Engineer: How does a binder cover a patch of nonpolar side chains when both acidic and basic residues sit around it? That is the problem posed by this site on a carrier domain-containing protein from Paenibacillaceae. The binder is a helical miniprotein of 92 residues.

Target sequence: MSMAAEALTGKVVDIIAGIANRPAAETSAGHSLAEDLGIDSILMLELLARLEEEFGFELEIDDLRPEKLRSVEAVVRFVREKAGS

Starting binder sequence: STRYERRLRRFRRRNILFFAFEAFRIAEKLEDEPDVDEALKKAKEELRKFYEEQLRTQNLSEDQKKILKEVLEERLELLDRLFEKVKEARNQ

This is the structural model for those sequences.
Amino acid sequence: MSMAAEALTGKVVDIIAGIANRPAAETSAGHSLAEDLGIDSILMLELLARLEEEFGFELEIDDLRPEKLRSVEAVVRFVREKAGS
Amino acid sequence: STRYERRLRRFRRRNILFFAFEAFRIAEKLEDEPDVDEALKKAKEELRKFYEEQLRTQNLSEDQKKILKEVLEERLELLDRLFEKVKEARNQ
């Protein structure tokens, strides 16, 4: 695992944890955004806006499919794909 | 004013994403229904209720209400397209 990939993961986890109002140390890859972290539709929108700003990409409507955004690890993967483009 | 126009553009963009996310969530919930035409009808009803809730719970300007209605109409068309894909998948 590269140091750049590790840094990206850490940044994404920090942002998710901040939106969920939880410590980053208590936020794990397997957590569901809705069920485990309480991120509802409004908080999801704020999360996505923060990710766009932090990683310099623009969301498209097709990016909002639930399977891409369901868990912490899914979001990390999503950001890696969008930022790598 | 340019500041007012920037606020409206930001409002539009955020709600495009908001309604798209909700439309996808509703479609995922209903895509396994045996009657696809009824599922689509129900999906549209749910999205309209979501829209009405935004109108009721927010203090929106007339320009914002117009934008929200346009966003709703475009997302209802998104639901049409999503359920067309469900029909196509079942006919393979």

Analyst: All structures and outcomes here are computed from a structural model, so they are plausible predictions that no measurement confirms. The binder lays its first helix across the target's Met44, Leu45, Leu59, Ile61, Leu64 and Pro66. The target's polar groups at the site include Ser41, Glu52, Arg65 and Arg70. Each design is compared with the parent sequence, meaning the best one so far.

Engineer: What happens with Arg14 to Ile and Phe24 to Ile, both in the binder's first helix?

Analyst: The pair is predicted to be very harmful. In the parent, Arg14 only grazes the target's Leu45, while Phe24 rests against Ile61, Leu64, Arg65 and Pro66. Losing that broad ring is the likelier cause, but the variant cannot be placed reliably on the target, and neither substitution is seen alone.

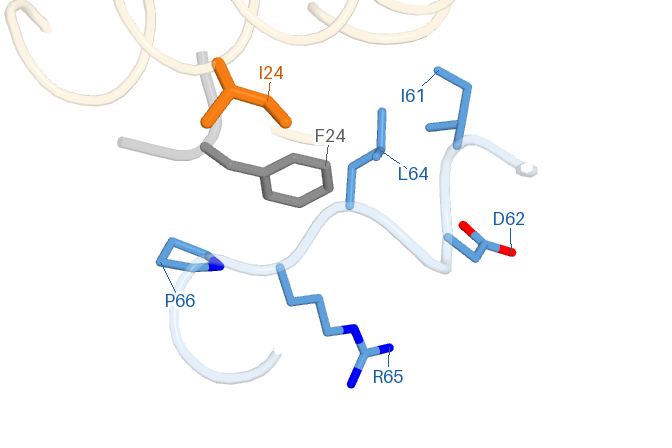
Phe24 to Ile, with the old side chain gray, the new one orange, and target Ile61, Asp62, Leu64, Arg65 and Pro66 blue. Only one of the repeated predictions is pictured each time, with dashes for its possible hydrogen bonds; the text follows the consensus of the predictions, so the two can differ.

Engineer: And Glu28 to Asp with Leu30 to Tyr, further along that helix?

Analyst: This design is predicted to be harmful. Glu28 lies against the target's Pro66 and forms a salt bridge with its Arg70, whereas Leu30 has no stable contact. The shorter aspartate may not reach Arg70, or tyrosine may disturb the binder's fold. The modelled arrangement is too uncertain to say.

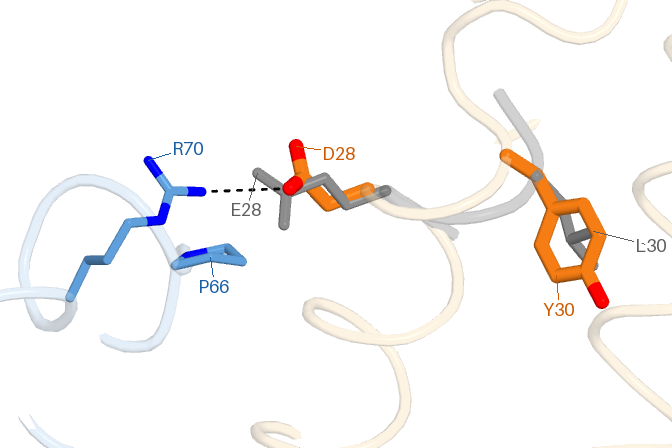
Glu28 to Asp and Leu30 to Tyr, shown with target Pro66 and Arg70.

Engineer: What about Phe18 to Leu?

Analyst: It is predicted to be helpful, and it enters the parent sequence. From the first helix, phenylalanine touches the target's Ser41 and Leu45. Leucine keeps both and adds Ile42, while the binder's Phe21 gains contact with target Leu64. A smaller nonpolar side chain may let the helices settle together more snugly.

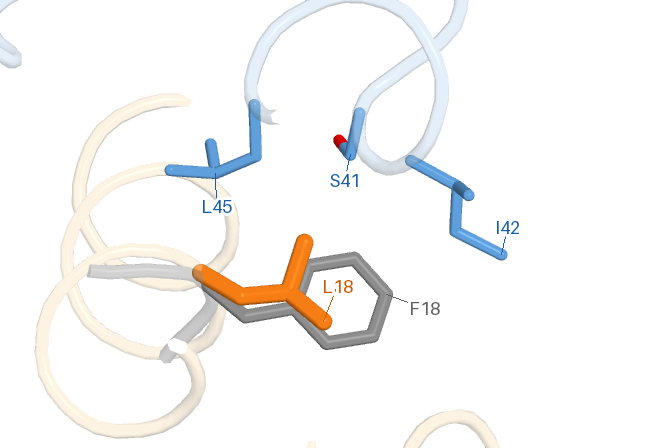
Phe18 to Leu beside target Ser41, Ile42 and Leu45.

Engineer: How does Ile16 to Ser with Leu18 to Arg fare?

Analyst: Together they are predicted to be severely harmful. Ile16 leans on the target's Ile61, which serine hardly reaches. Arg18 retains target Ile42 and Leu45 but loses Ser41, and the hydrogen bond from binder Glu22 to that serine goes too. Placing a charge against nonpolar residues is probably costly, though either substitution could contribute.

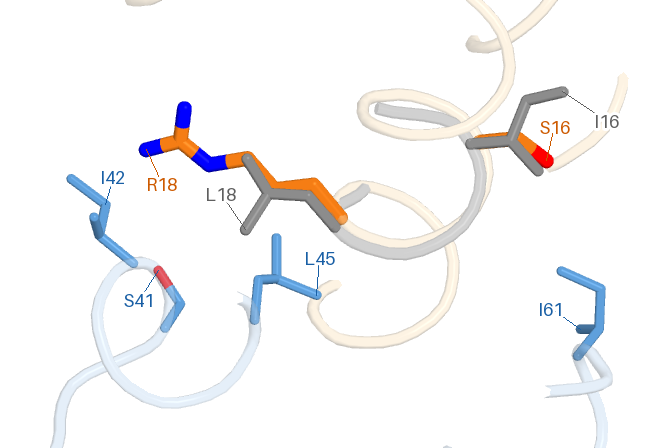
Leu18 to Arg and Ile16 to Ser, with target Ser41, Ile42, Leu45 and Ile61.

Engineer: Take Phe21 to Val, one turn along the helix.

Analyst: That is predicted to be harmful. The ring covers the target's Ser41, Met44, Leu45 and Leu64, and valine misses Leu45. Binder Leu17 also loses target Leu59. Valine seems too small for this space, and a new salt bridge from binder Arg13 to target Glu58 does not make up for it.

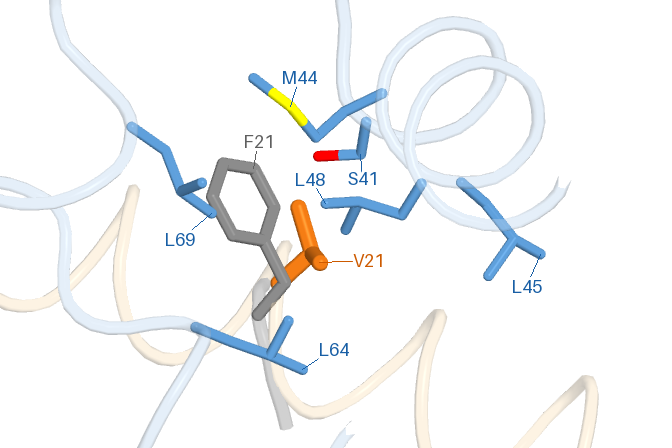
Phe21 to Val among target Ser41, Met44, Leu45, Leu48, Leu64 and Leu69.

Engineer: What does Arg3 to Glu do, near the binder's amino terminus?

Analyst: The charge reversal is predicted to be harmless, with no real change, and is not kept. Neither side chain makes lasting contact with the target.

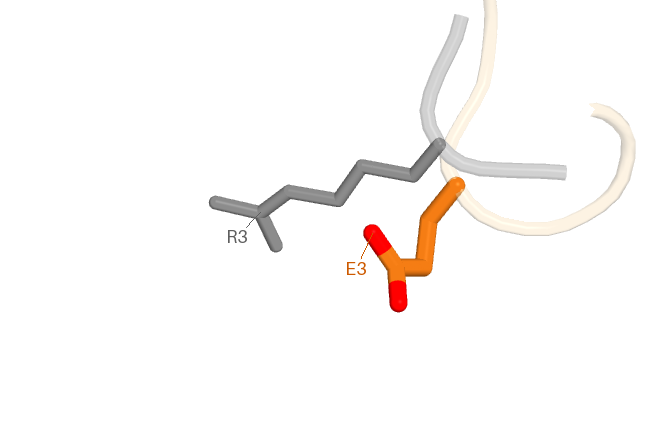
Arg3 to Glu, with no target residue near enough to draw.

Engineer: And Phe21 to Tyr?

Analyst: Tyrosine is predicted to be helpful and is carried forward. It preserves the ring's contacts with the target's Ser41, Met44, Leu45 and Leu64, and extends to Leu69. No hydrogen bond to the target appears for its hydroxyl, so the benefit may come from a slightly longer side chain fitting the space.

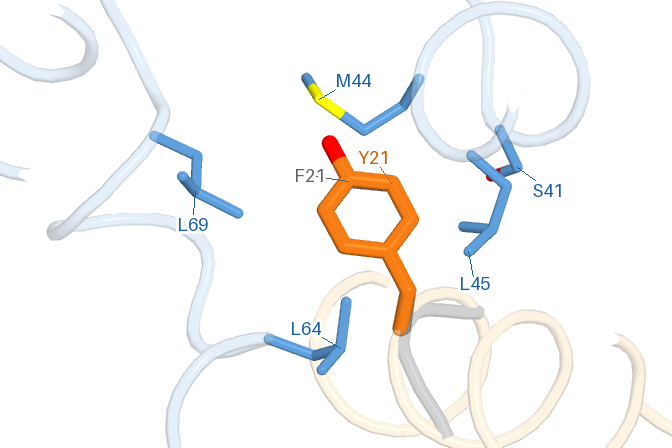
Phe21 to Tyr among target Ser41, Met44, Leu45, Leu64 and Leu69.

Engineer: Suppose Leu17 to Ile comes with Tyr21 to Phe.

Analyst: That combination is predicted to be very harmful. Position 17 shifts from the target's Leu59 to its Leu45 and Leu64, the very residues that position 21 gives up. Binder Ile16 also loses its hold on target Ile61. Undoing the tyrosine presumably explains part of the drop, and isoleucine, which branches close to the backbone, may unsettle the packing further.

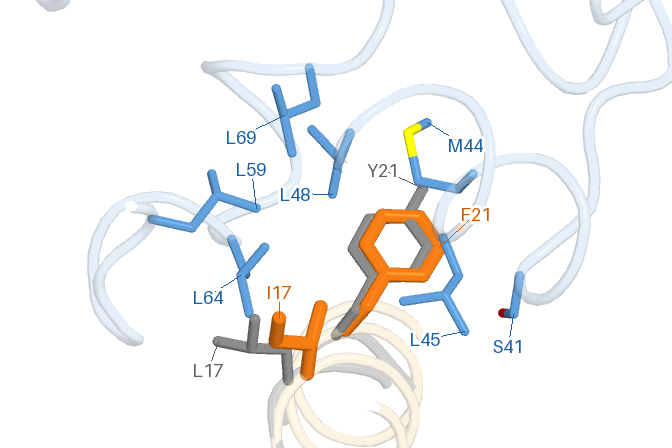
Tyr21 to Phe and Leu17 to Ile, with target residues including Met44, Leu45, Leu59, Leu64 and Leu69.

Engineer: What about Arg25 to Lys in the first helix, with Leu82 to Glu in the third?

Analyst: The design is predicted to be helpful, so both join the parent sequence. Arg25 only brushes the target's Ser41 and Pro66, while lysine hydrogen-bonds to the serine and lies against the proline. Leu82 has no regular partner on the target, but glutamate forms a salt bridge with its Arg65. The gain comes even though binder Phe24 loses Pro66 and binder Lys85 now sits near the similarly charged Arg65. Neither substitution can take the credit alone.

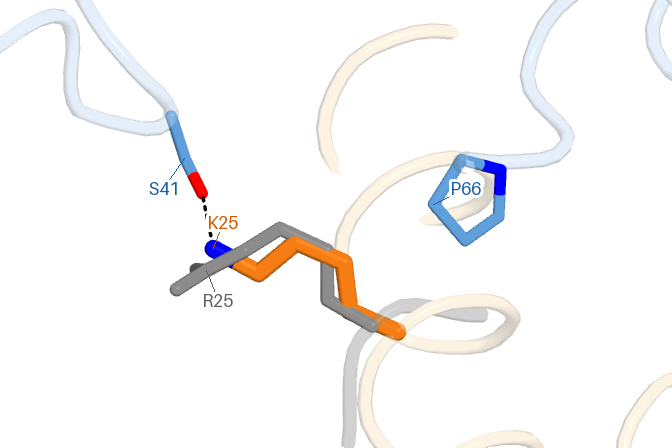
Arg25 to Lys beside target Ser41 and Pro66.

Engineer: How about Arg3 to Glu combined with Glu88 to Lys?

Analyst: These are predicted to be harmless but bring no gain, so the parent stands. Position 3 in the first helix and position 88 in the third have no steady hold on the target with either charge.

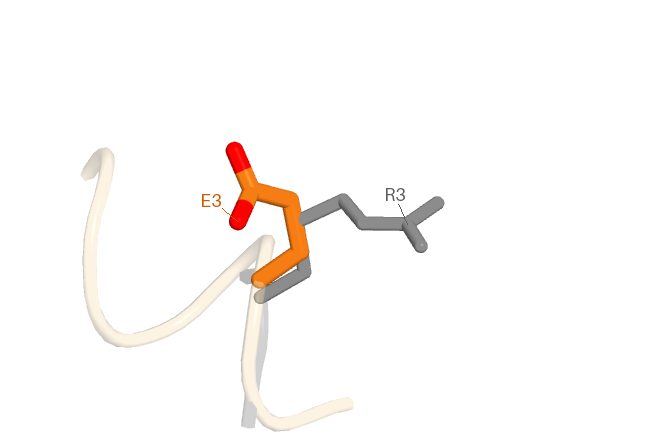
Arg3 to Glu, with no target residue within drawing distance.

Engineer: And Arg90 to Lys, at the end of the third helix?

Analyst: It is predicted to be harmless, an essentially neutral swap that is not retained. The positive charge stays, and neither residue engages the target.

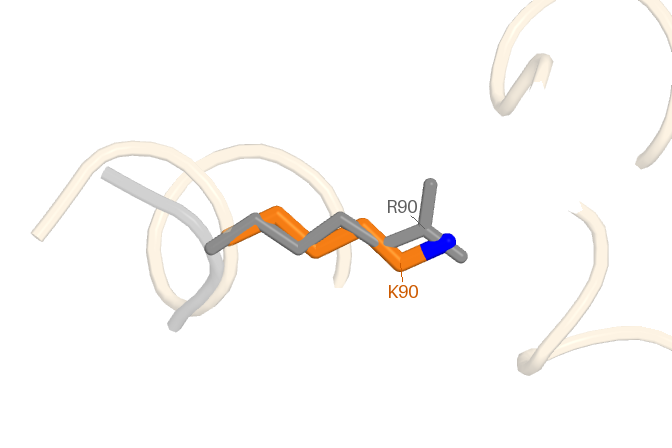
Arg90 to Lys, with no target residue close enough to show.

Engineer: What does Pro34 to Lys do in the loop after the first helix?

Analyst: This too is predicted to be harmless, without improving on the parent, which keeps its proline. Lysine allows a more flexible backbone, but the position has no consistent target contact either way.

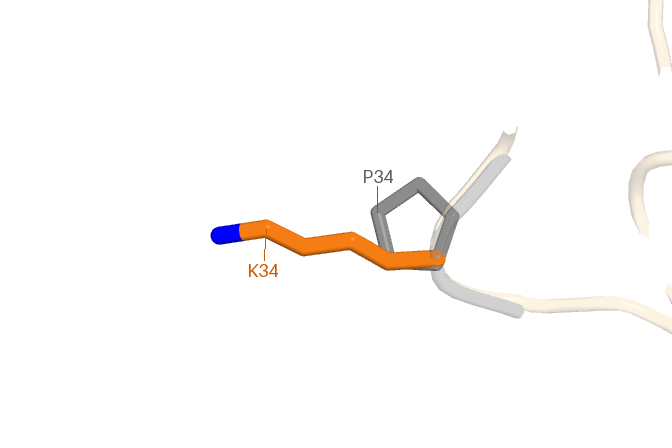
Pro34 to Lys, too far from the target for any of its residues to appear.

Engineer: What about Tyr21 to Trp?

Analyst: Tryptophan is predicted to be harmful. It keeps all of tyrosine's partners and adds the target's Pro66, which binder Phe24 also regains, so the contacts do not explain the result. The double ring may be too bulky to sit comfortably.

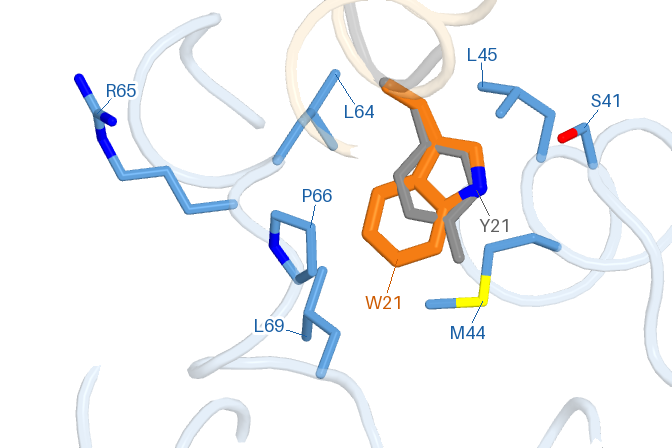
Tyr21 to Trp among target Ser41, Met44, Leu45, Leu64, Arg65, Pro66 and Leu69.

Engineer: And Ala27 to Lys, in the same helix?

Analyst: The substitution is predicted to be harmless, with little net effect, and is left out. Alanine has no stable target contact, while lysine brings a positive charge near the target's Arg65. Binder Tyr21 and Phe24 both pick up target Pro66, which might offset any repulsion.

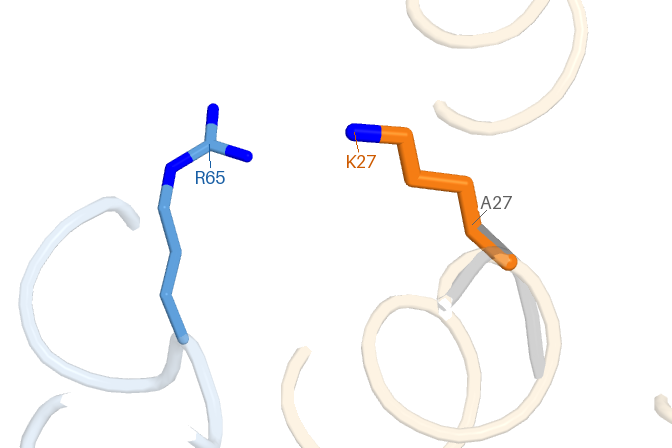
Ala27 to Lys near target Arg65.

Engineer: How does Ile16 to Met compare?

Analyst: It comes out about level, so methionine is predicted to be harmless, and isoleucine stays. In this parent either side chain merely skims the target's Ile61, suggesting a position at the edge of the interface.

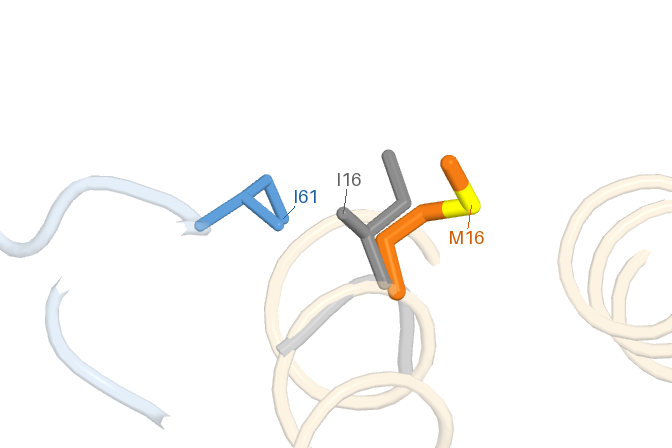
Ile16 to Met near target Ile61.

Engineer: Consider Arg13 to Ala together with Leu18 to Val.

Analyst: The effect is predicted to be strongly harmful. Alanine removes the salt bridge to the target's Glu52. Valine keeps target Leu45 but loses Ser41 and Ile42, and binder Tyr21 slips off target Leu69. Charge pairing and nonpolar coverage shrink together, so their shares cannot be separated.

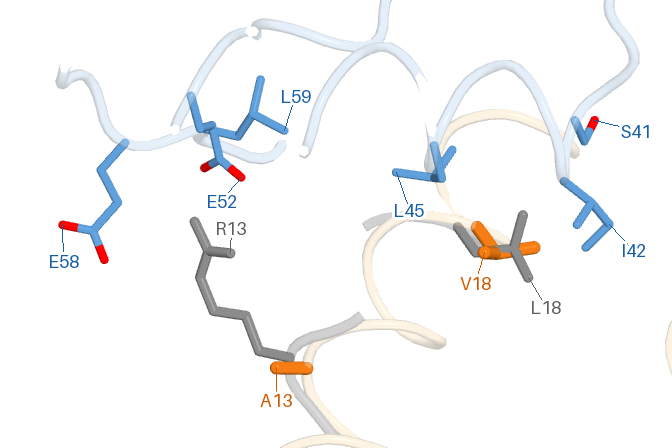
Leu18 to Val and Arg13 to Ala, with target Ser41, Ile42, Leu45, Glu52, Glu58 and Leu59.

Engineer: What happens with Lys25 to Glu?

Analyst: Reversing this charge is predicted to be harmful. Glutamate still lies against the target's Pro66, but the hydrogen bond to its Ser41 disappears. Binder Phe24 regains Pro66 without rescuing the design, which suggests that lysine's hydrogen bond or its positive charge matters.

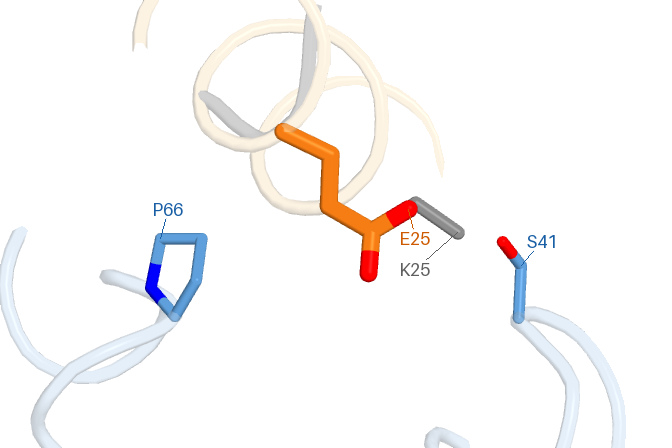
Lys25 to Glu beside target Ser41 and Pro66.

Engineer: And Glu82 to Tyr?

Analyst: Tyrosine here is predicted to be harmful. The salt bridge to the target's Arg65 gives way to a glancing touch. Binder Lys85 is no longer close to that arginine and Phe24 recovers target Pro66, but the charge pair appears to be worth more than both.

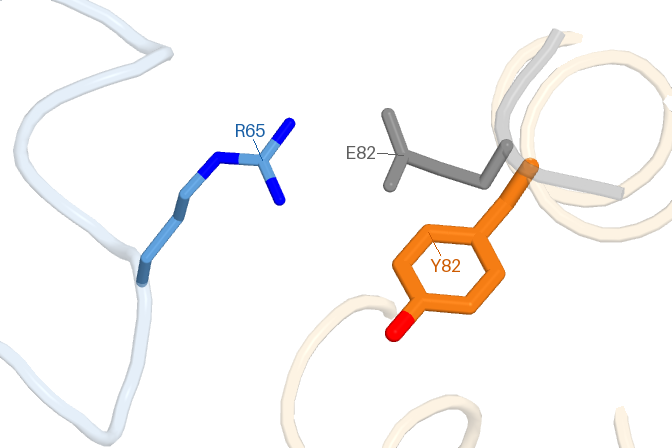
Glu82 to Tyr beside target Arg65.

Engineer: Which design is best overall?

Analyst: The one carrying Phe18 to Leu, Phe21 to Tyr, Arg25 to Lys and Leu82 to Glu. It is predicted to be far better than the start, and its interface is modelled with confidence.

Its sequence is: STRYERRLRRFRRRNILLFAYEAFKIAEKLEDEPDVDEALKKAKEELRKFYEEQLRTQNLSEDQKKILKEVLEERLELLDREFEKVKEARNQ

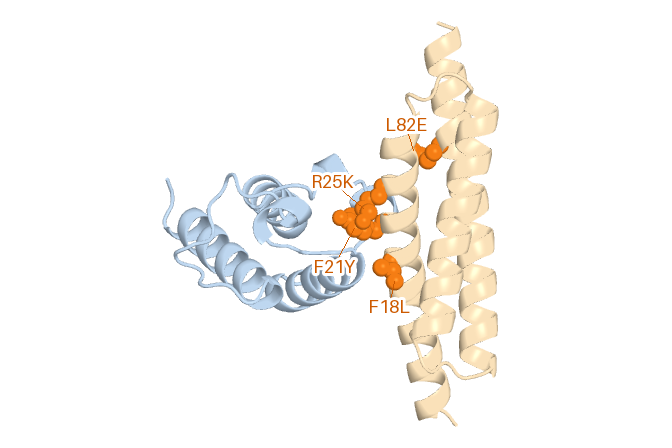
The whole final complex, with the target pale blue, the binder pale orange, and side chains that differ from the start as orange spheres.

Engineer: So what does this target want from a binder?

Analyst: The predictions favor a helix that presents Leu17, Leu18, Ala20, Tyr21 and Phe24 to the nonpolar patch. Fit seems to count for more than bulk: leucine beats phenylalanine at 18, and at 21 tyrosine beats both phenylalanine and tryptophan, while valine falls below phenylalanine.

Around that core, they favor matched polar partners. The binder's Arg13, Glu28 and Glu82 pair with the target's Glu52, Arg70 and Arg65 respectively, and its Glu22 and Lys25 hydrogen-bond to target Ser41.

Single substitutions argue against a small or oversized residue at 21, an acid at 25 and tyrosine in place of the acid at 82. Paired ones warn, less specifically, against arginine or valine at 18, serine at 16, isoleucine at 17 or 24, and shortening Arg13 or Glu28. The substitutions away from the interface, at 3, 34, 88 and 90, make little predicted difference.